# Reading a minibinder's interface with an Aeromonas DUF2384 protein

A tyrosine sits in a loop of the target, offering both an aromatic ring to lean on and a hydroxyl for hydrogen bonding. It belongs to a DUF2384 domain-containing protein from Aeromonas, and facing it is a minibinder of 91 residues.

Target sequence: MGEKLPFRVATREELLARGYVLSLAELNLPASPELDQIISVLQAQRGPVAMAIWFQSANGWLGSARPVDVVRRISPGEMSDVLHAARREVARIEHG

Starting binder: SRVLDVIVRYRDPSRPDGRPLIQLFFVEIERPSPGRPVTYTITPSGRPPVTVTAPRLLTRAELEAVVERELRRGRPHPERVAVDIIIIFNN

Predicted starting complex, target first:
């Protein structure tokens, strides 16, 4: 923490140029109370870019499915699975 | 401590559609002091964390190598995973 990294990190422009979707709005997720709950859990510990990328990432708690693909199916049982995955995502940060 | 997000875009030839995949890694770097080891806690999204200790802050190439190793860990054919690009960004 006290030392600067020996490299620079990517900018938003660089992520966009490589084709990453950087906002939840652009993922066109179907609106639902379950999705609102998932986002509420994630945003406690994640910025908007990290959340967007999380939805696009293969997730082992979901059997390597992407959260974006699961939430688009709008199945209550599967939305509960994504909520559990989101809770596990942020719980590890609180354990230090 | 410092937090980074690392995004790996890769291909898995075992998947029939050939579509690129993304794995997100959450990287926590614990307070380095001069002359003391640096601790990296690296959590692939959806997988348990792993800890790496180093004598100094890792270079970009060294961090990429650790993340690529963790991407491949536990796969039946880790050598077949083709990494397209690794992006490191601040959340």

That tyrosine is Tyr20, and the binder's Ile7, Ile22 and Ile87 gather around it at the outset. Binder strands 2 and 5 form backbone hydrogen bonds with target Ala58 and Ala10, respectively. All structures and outcomes here are computed predictions, untested by experiment.

Each round changes the binder and compares the result with the incumbent, the best design so far.

## The target's N-terminal stretch

Q: Does isoleucine in place of Arg60 help or hurt?

A: It hurts predicted binding. Arg60, in the binder's first helix, rests against target Phe7. The isoleucine cannot be placed with confidence, so its contacts offer no explanation. The starting design remains the incumbent.

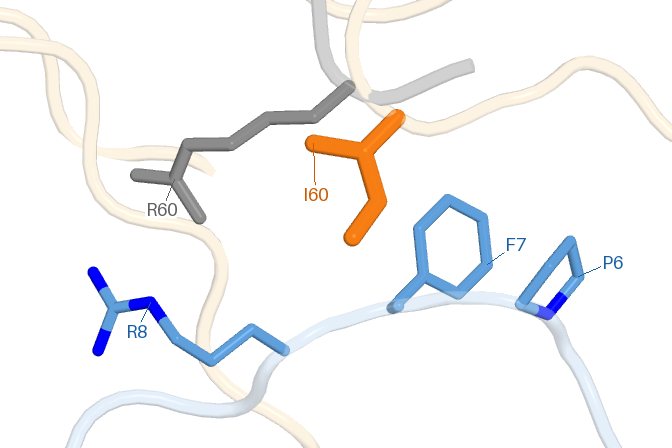
Isoleucine in place of Arg60 near target Pro6, Phe7 and Arg8, with the old side chain gray, the new one orange and target residues blue. Dashes in these pictures mark polar contacts in a single prediction; the discussion ignores those that don't recur across predictions.

Q: Is glutamate in place of Arg2 predicted to strengthen or weaken binding?

A: Neither, and arginine stays. On strand 1, Arg2 lies against target Leu5, whereas glutamate only grazes target Met1 and Leu5. Binder Leu4 meanwhile picks up target Phe7. Tolerance of a charge reversal suggests that charge matters little here.

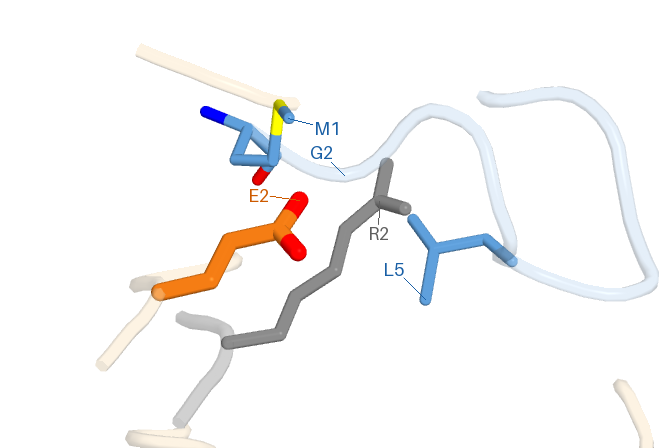
Glutamate in place of Arg2, with target Met1, Gly2 and Leu5.

## Strand 2 and the binder's loops

Q: Is arginine in place of Ile22 enhancing, neutral or detrimental?

A: Neutral for predicted affinity, and it is not kept. This strand 2 position loses its packing with target Ser57 but retains target Tyr20 and the backbone bond to Ala58. Arginine's long hydrocarbon stem may stand in for isoleucine.

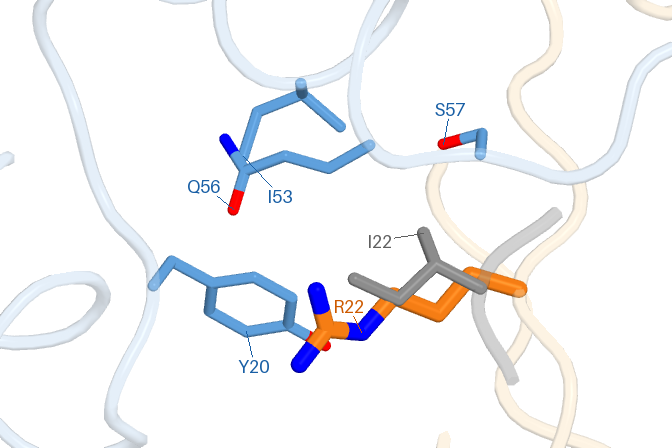
Arginine in place of Ile22, with target Tyr20, Ile53, Gln56 and Ser57.

Q: Is arginine in place of Phe26, with glycine in place of Arg47, an upgrade over the incumbent?

A: Yes, a predicted upgrade, and both changes carry forward. On strand 2, Phe26 touches target Arg46 and Arg92; arginine keeps only Arg46, bringing like charges together. Binder loop position 47 just brushes target Trp61 before and after. These contacts do not explain the gain, and neither change can claim it alone.

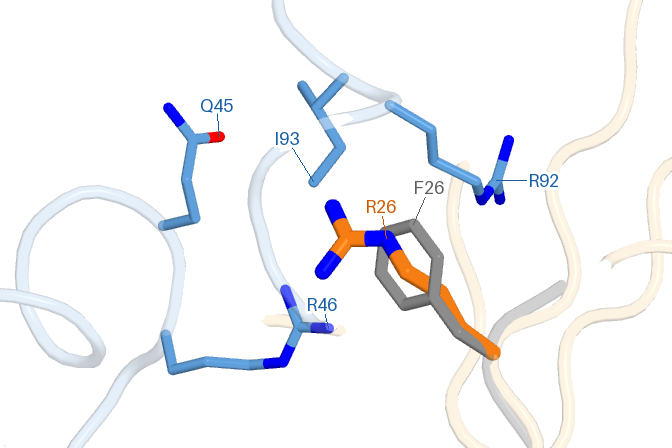
Arginine in place of Phe26, with target Arg46 and Arg92.

Q: Could prolines in place of Arg26 and Ser45 weaken the interaction?

A: Yes, predicted binding falls sharply, and both are dropped. Position 26 trades target Arg46 for Arg92, loop position 45 stays in only glancing contact, and binder Asn91 loses its hydrogen bond to target Gly47. Proline lacks a backbone NH and often distorts strands, a plausible cause, though this round cannot separate the changes.

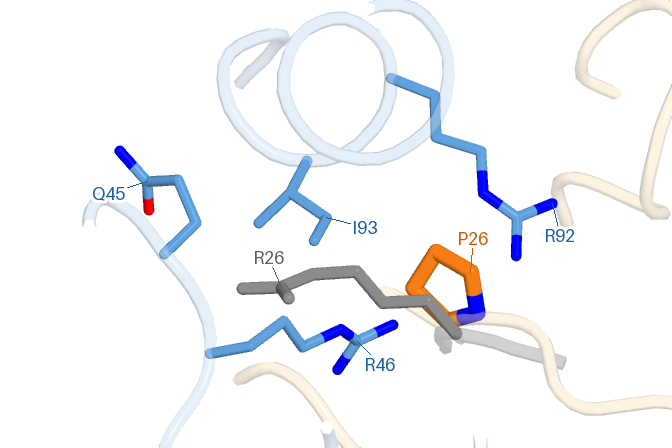
Proline in place of Arg26, with target Arg46 and Arg92.

Q: With proline in place of Ser45 and threonine in place of Leu57, does the binder retain less affinity than the incumbent?

A: Yes, it is predicted to retain less, so neither stays. Pro45 gains a backbone bond with target Gly60. In another loop, Thr57 hydrogen-bonds to target Glu3, where leucine simply packed, and keeps target Pro6. Binder Leu24 also gains contacts, but Ile22 loses target Ser57 and Asn91 again loses its bond to target Gly47. New local bonds need not improve the whole.

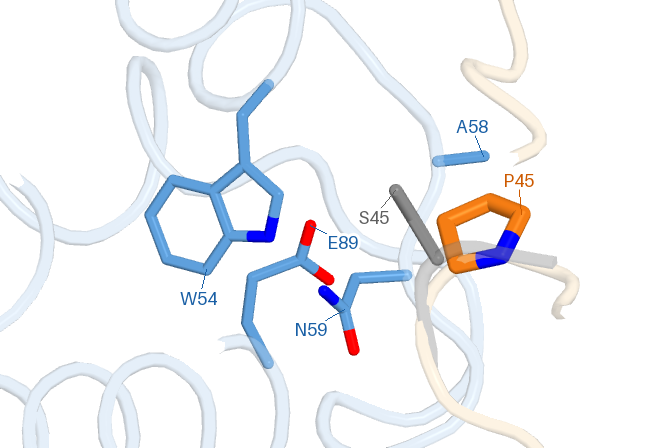
Proline in place of Ser45, with target Trp54, Ala58, Asn59 and Glu89.

## Helix 1 and strand 5

Q: Does methionine in place of Arg60 help or hurt?

A: It hurts predicted binding badly, and arginine stays. In the incumbent, Arg60 lies against target Phe7 and hydrogen-bonds to the backbone of target Arg8. Methionine touches both, but its side chain cannot donate that bond, which may be the important loss. Binder Leu57 also releases target Pro6, and Asn91 its bond to target Gly47.

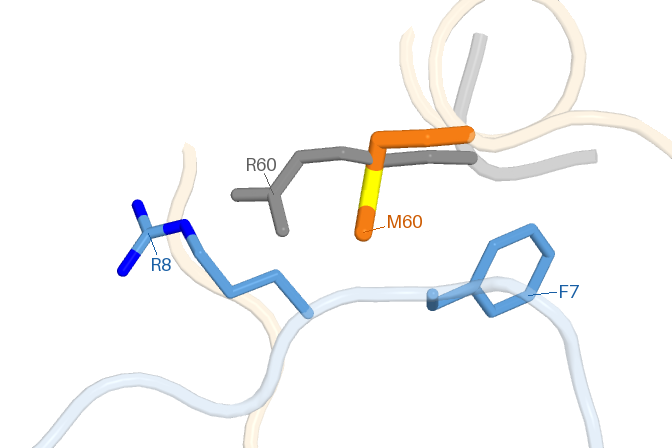
Methionine in place of Arg60, with target Phe7 and Arg8.

Q: Is glutamate in place of Ile85 predicted to strengthen or weaken binding?

A: It is predicted to strengthen it, making a new incumbent. Ile85, on strand 5, has no consistent partner going into this round. Glutamate forms a salt bridge with target Arg18 and both touches and hydrogen-bonds to Tyr20, so it appears to suit this polar patch. Elsewhere, binder Arg9, Leu24 and Ser45 gain hydrogen bonds to target Tyr20, Ser57 and Ala58, respectively.

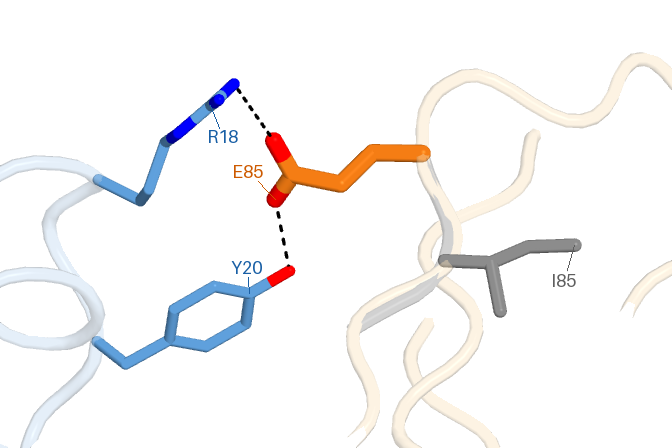
Glutamate in place of Ile85, with target Arg18 and Tyr20.

Q: How should we classify tryptophan in place of Arg60 with leucine in place of Phe89: enhancing, neutral or detrimental?

A: Detrimental to modelled affinity, and both are discarded. Tryptophan keeps target Phe7 but lacks the bond to Arg8. On strand 5, the smaller leucine keeps target Val49 and Ala50 but no longer reaches Leu15. The binder shifts: its Ile88 gains contacts while its Arg2 and Leu4 leave target Leu5. Either change could be responsible.

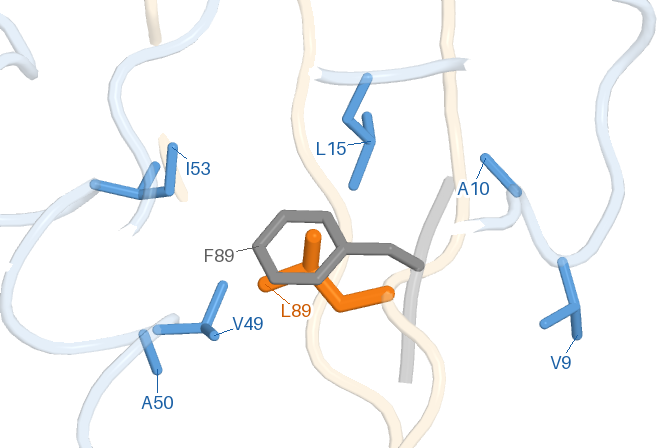
Leucine in place of Phe89, with target Leu15, Val49 and Ala50.

## The binder's two ends and strand 2

Q: Is histidine in place of Arg2 an upgrade?

A: No, it is a sideways move in predicted binding and is not adopted. Histidine keeps target Leu5, gives up Met1 and hydrogen-bonds to the backbone of Glu3. Binder Glu28 gains a salt bridge with target Arg92, with no evident net benefit.

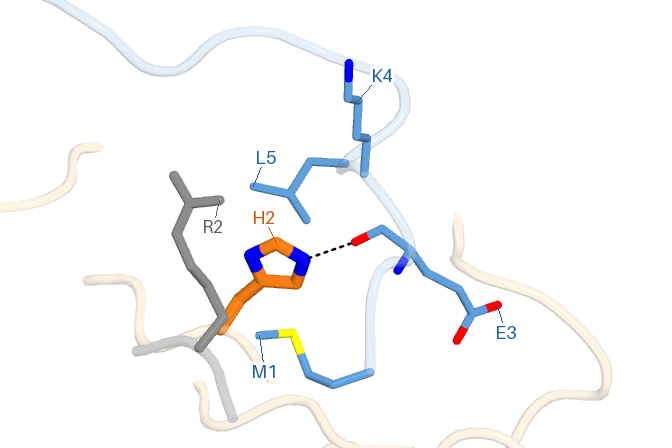
Histidine in place of Arg2, with target Met1, Glu3 and Leu5.

Q: Could aspartate in place of Asn91 weaken the interaction?

A: Unlikely; it is expected to strengthen it, and it joins the incumbent. Asparagine, at the binder's C-terminus, hydrogen-bonds to the backbone of target Gly47. Aspartate extends both bonding and packing to target Val49 and Ala50, although binder Arg9 loses its bond to target Tyr20. A target helix begins here, and its exposed backbone NH groups probably favor a negatively charged acceptor.

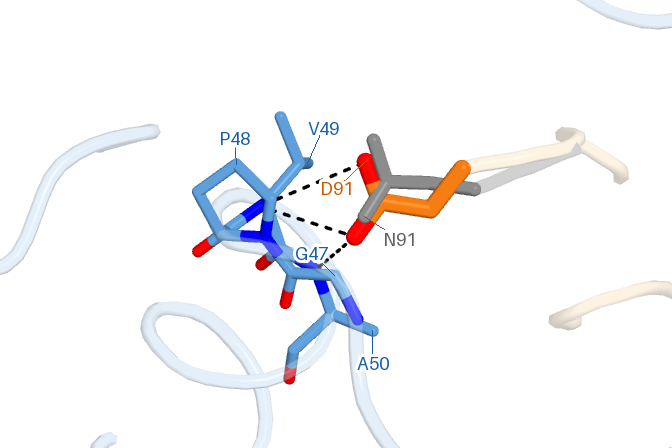
Aspartate in place of Asn91, with target Gly47, Pro48, Val49 and Ala50.

Q: With lysine in place of Arg2 and histidine in place of Arg26, does the binder retain less affinity?

A: No, computed affinity is about the same, and the incumbent stands. Lysine keeps target Leu5. Histidine replaces the like-charge encounter with target Arg46 by a hydrogen bond, which looks attractive. Elsewhere, binder Leu24 and Arg31 gain contacts while Pro49 and Asp91 lose some, so the effects may cancel.

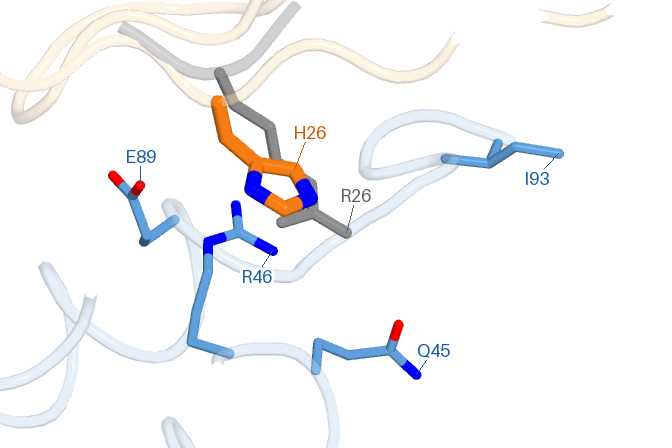
Histidine in place of Arg26, with target Gln45, Arg46, Glu89 and Ile93.

## Strands 1 and 5 and the contact loops

Q: Does tyrosine in place of Arg9 help or hurt?

A: It hurts predicted binding greatly and is rejected. Both side chains reach from strand 1 to target Tyr20, but only arginine hydrogen-bonds to the backbone of target Arg18. The rigid ring presumably cannot put its hydroxyl where flexible arginine puts a donor.

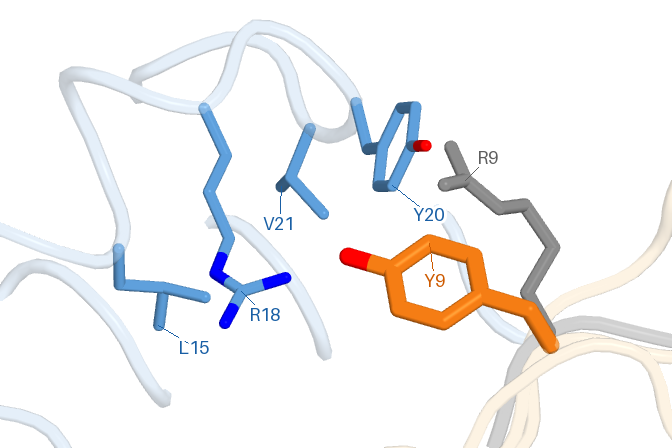
Tyrosine in place of Arg9, with target Arg18 and Tyr20.

Q: Should isoleucine in place of Arg2, with valine in place of Leu57, strengthen or weaken binding?

A: Neither; predicted binding stays about level, and the pair is set aside. Isoleucine preserves the contact with target Leu5. The shorter valine holds target Pro6 but loses Glu3, suggesting that this packing is dispensable.

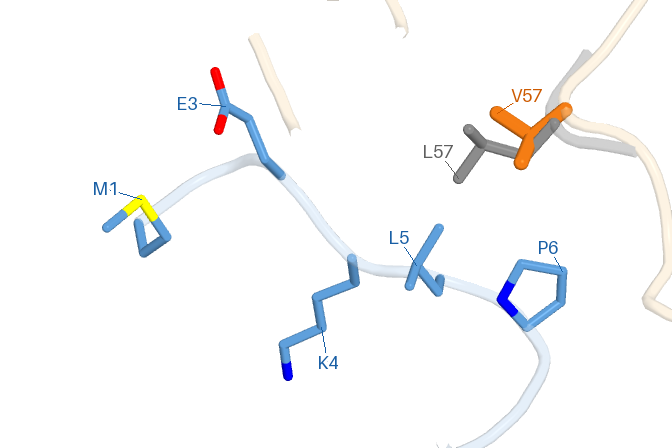
Valine in place of Leu57, with target Glu3, Leu5 and Pro6.

Q: Is lysine in place of Leu57, with threonine in place of Ile87, enhancing, neutral or detrimental?

A: Neutral in the prediction, leaving the incumbent as it is. Lysine keeps leucine's contacts and adds a salt bridge to target Glu3 and a bond to the backbone of Lys4. On strand 5, threonine exchanges packing against target Leu15, Arg18 and Tyr20 for a hydrogen bond to Arg18, and binder Glu85 also loses target Tyr20. A gain at one site could be masking a loss at the other.

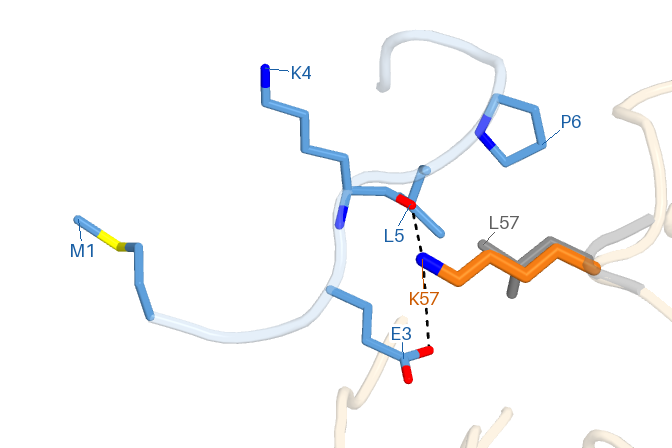
Lysine in place of Leu57, with target Glu3, Lys4 and Pro6.

Q: Is phenylalanine in place of Arg2 an upgrade?

A: No, it is a predicted sideways move, so arginine remains. The ring spreads over target Glu3 and Lys4 as well as Leu5, while target Arg92 gains binder Glu28 and loses binder Pro49. Covering more of this terminal stretch seems to buy little.

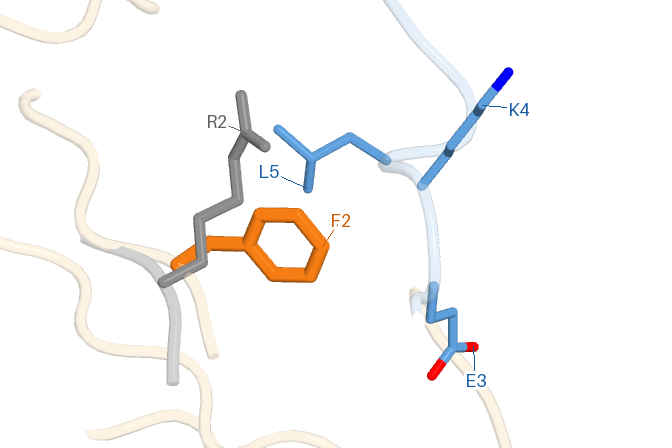
Phenylalanine in place of Arg2, with target Glu3, Lys4 and Leu5.

Q: Could phenylalanine in place of Gly46 weaken the interaction?

A: Yes, it is predicted to, and glycine stays. This loop glycine makes backbone hydrogen bonds with target Gly60 and Trp61, whereas phenylalanine merely rests against them. Binder Asp5, Pro44 and Ser45 gain contacts, but Leu24, Pro49 and Ile87 lose others. Glycine may permit a backbone shape that the bulky residue cannot adopt.

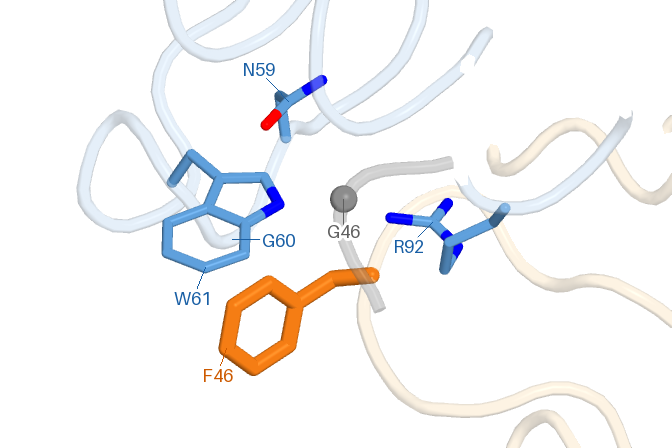
Phenylalanine in place of Gly46, with target Gly60, Trp61 and Arg92.

## The whole interface

The best design overall is the incumbent from round 11, predicted to be far better than the start. It carries arginine in place of Phe26, glycine in place of Arg47, glutamate in place of Ile85 and aspartate in place of Asn91.

Final binder: SRVLDVIVRYRDPSRPDGRPLIQLFRVEIERPSPGRPVTYTITPSGGPPVTVTAPRLLTRAELEAVVERELRRGRPHPERVAVDEIIIFND

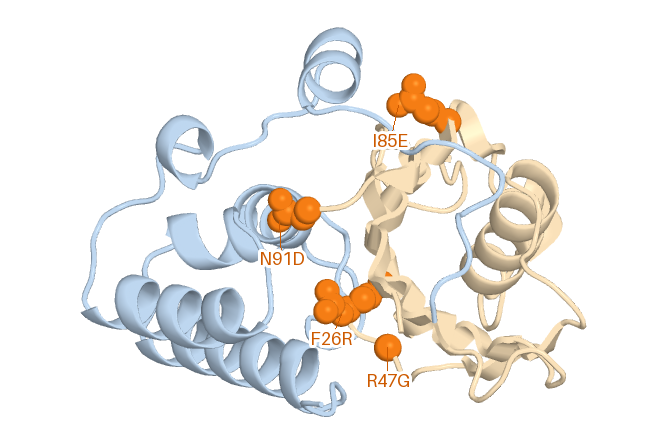
The final complex, with the target pale blue, the binder pale orange and side chains that differ from the start as orange spheres.

What does this target want? The predictions favor well-placed carboxylates: glutamate at binder position 85, facing target Arg18 and Tyr20, and aspartate at 91, facing the backbone of target Gly47, Val49 and Ala50. They favor arginines at binder positions 9 and 60, each touching a target aromatic residue while bonding to nearby backbone, and glycine at 46 for backbone pairing. Binder Arg26 and Gly47 are supported only as a pair.

Hydrophobic binder residues Ile7, Leu24, Ile87, Ile88 and Phe89 supply much of the modelled packing, though no round tests any of them alone. Binder position 2 accepts varied side chains, and 22 tolerates arginine.

The predictions argue against hydrophobic or aromatic replacements at binder position 60, tyrosine at 9, phenylalanine at 46, and the tested combinations with proline at 26 or 45. Above all, they favor keeping hydrogen bonds to the target's backbone over trading them for packing alone.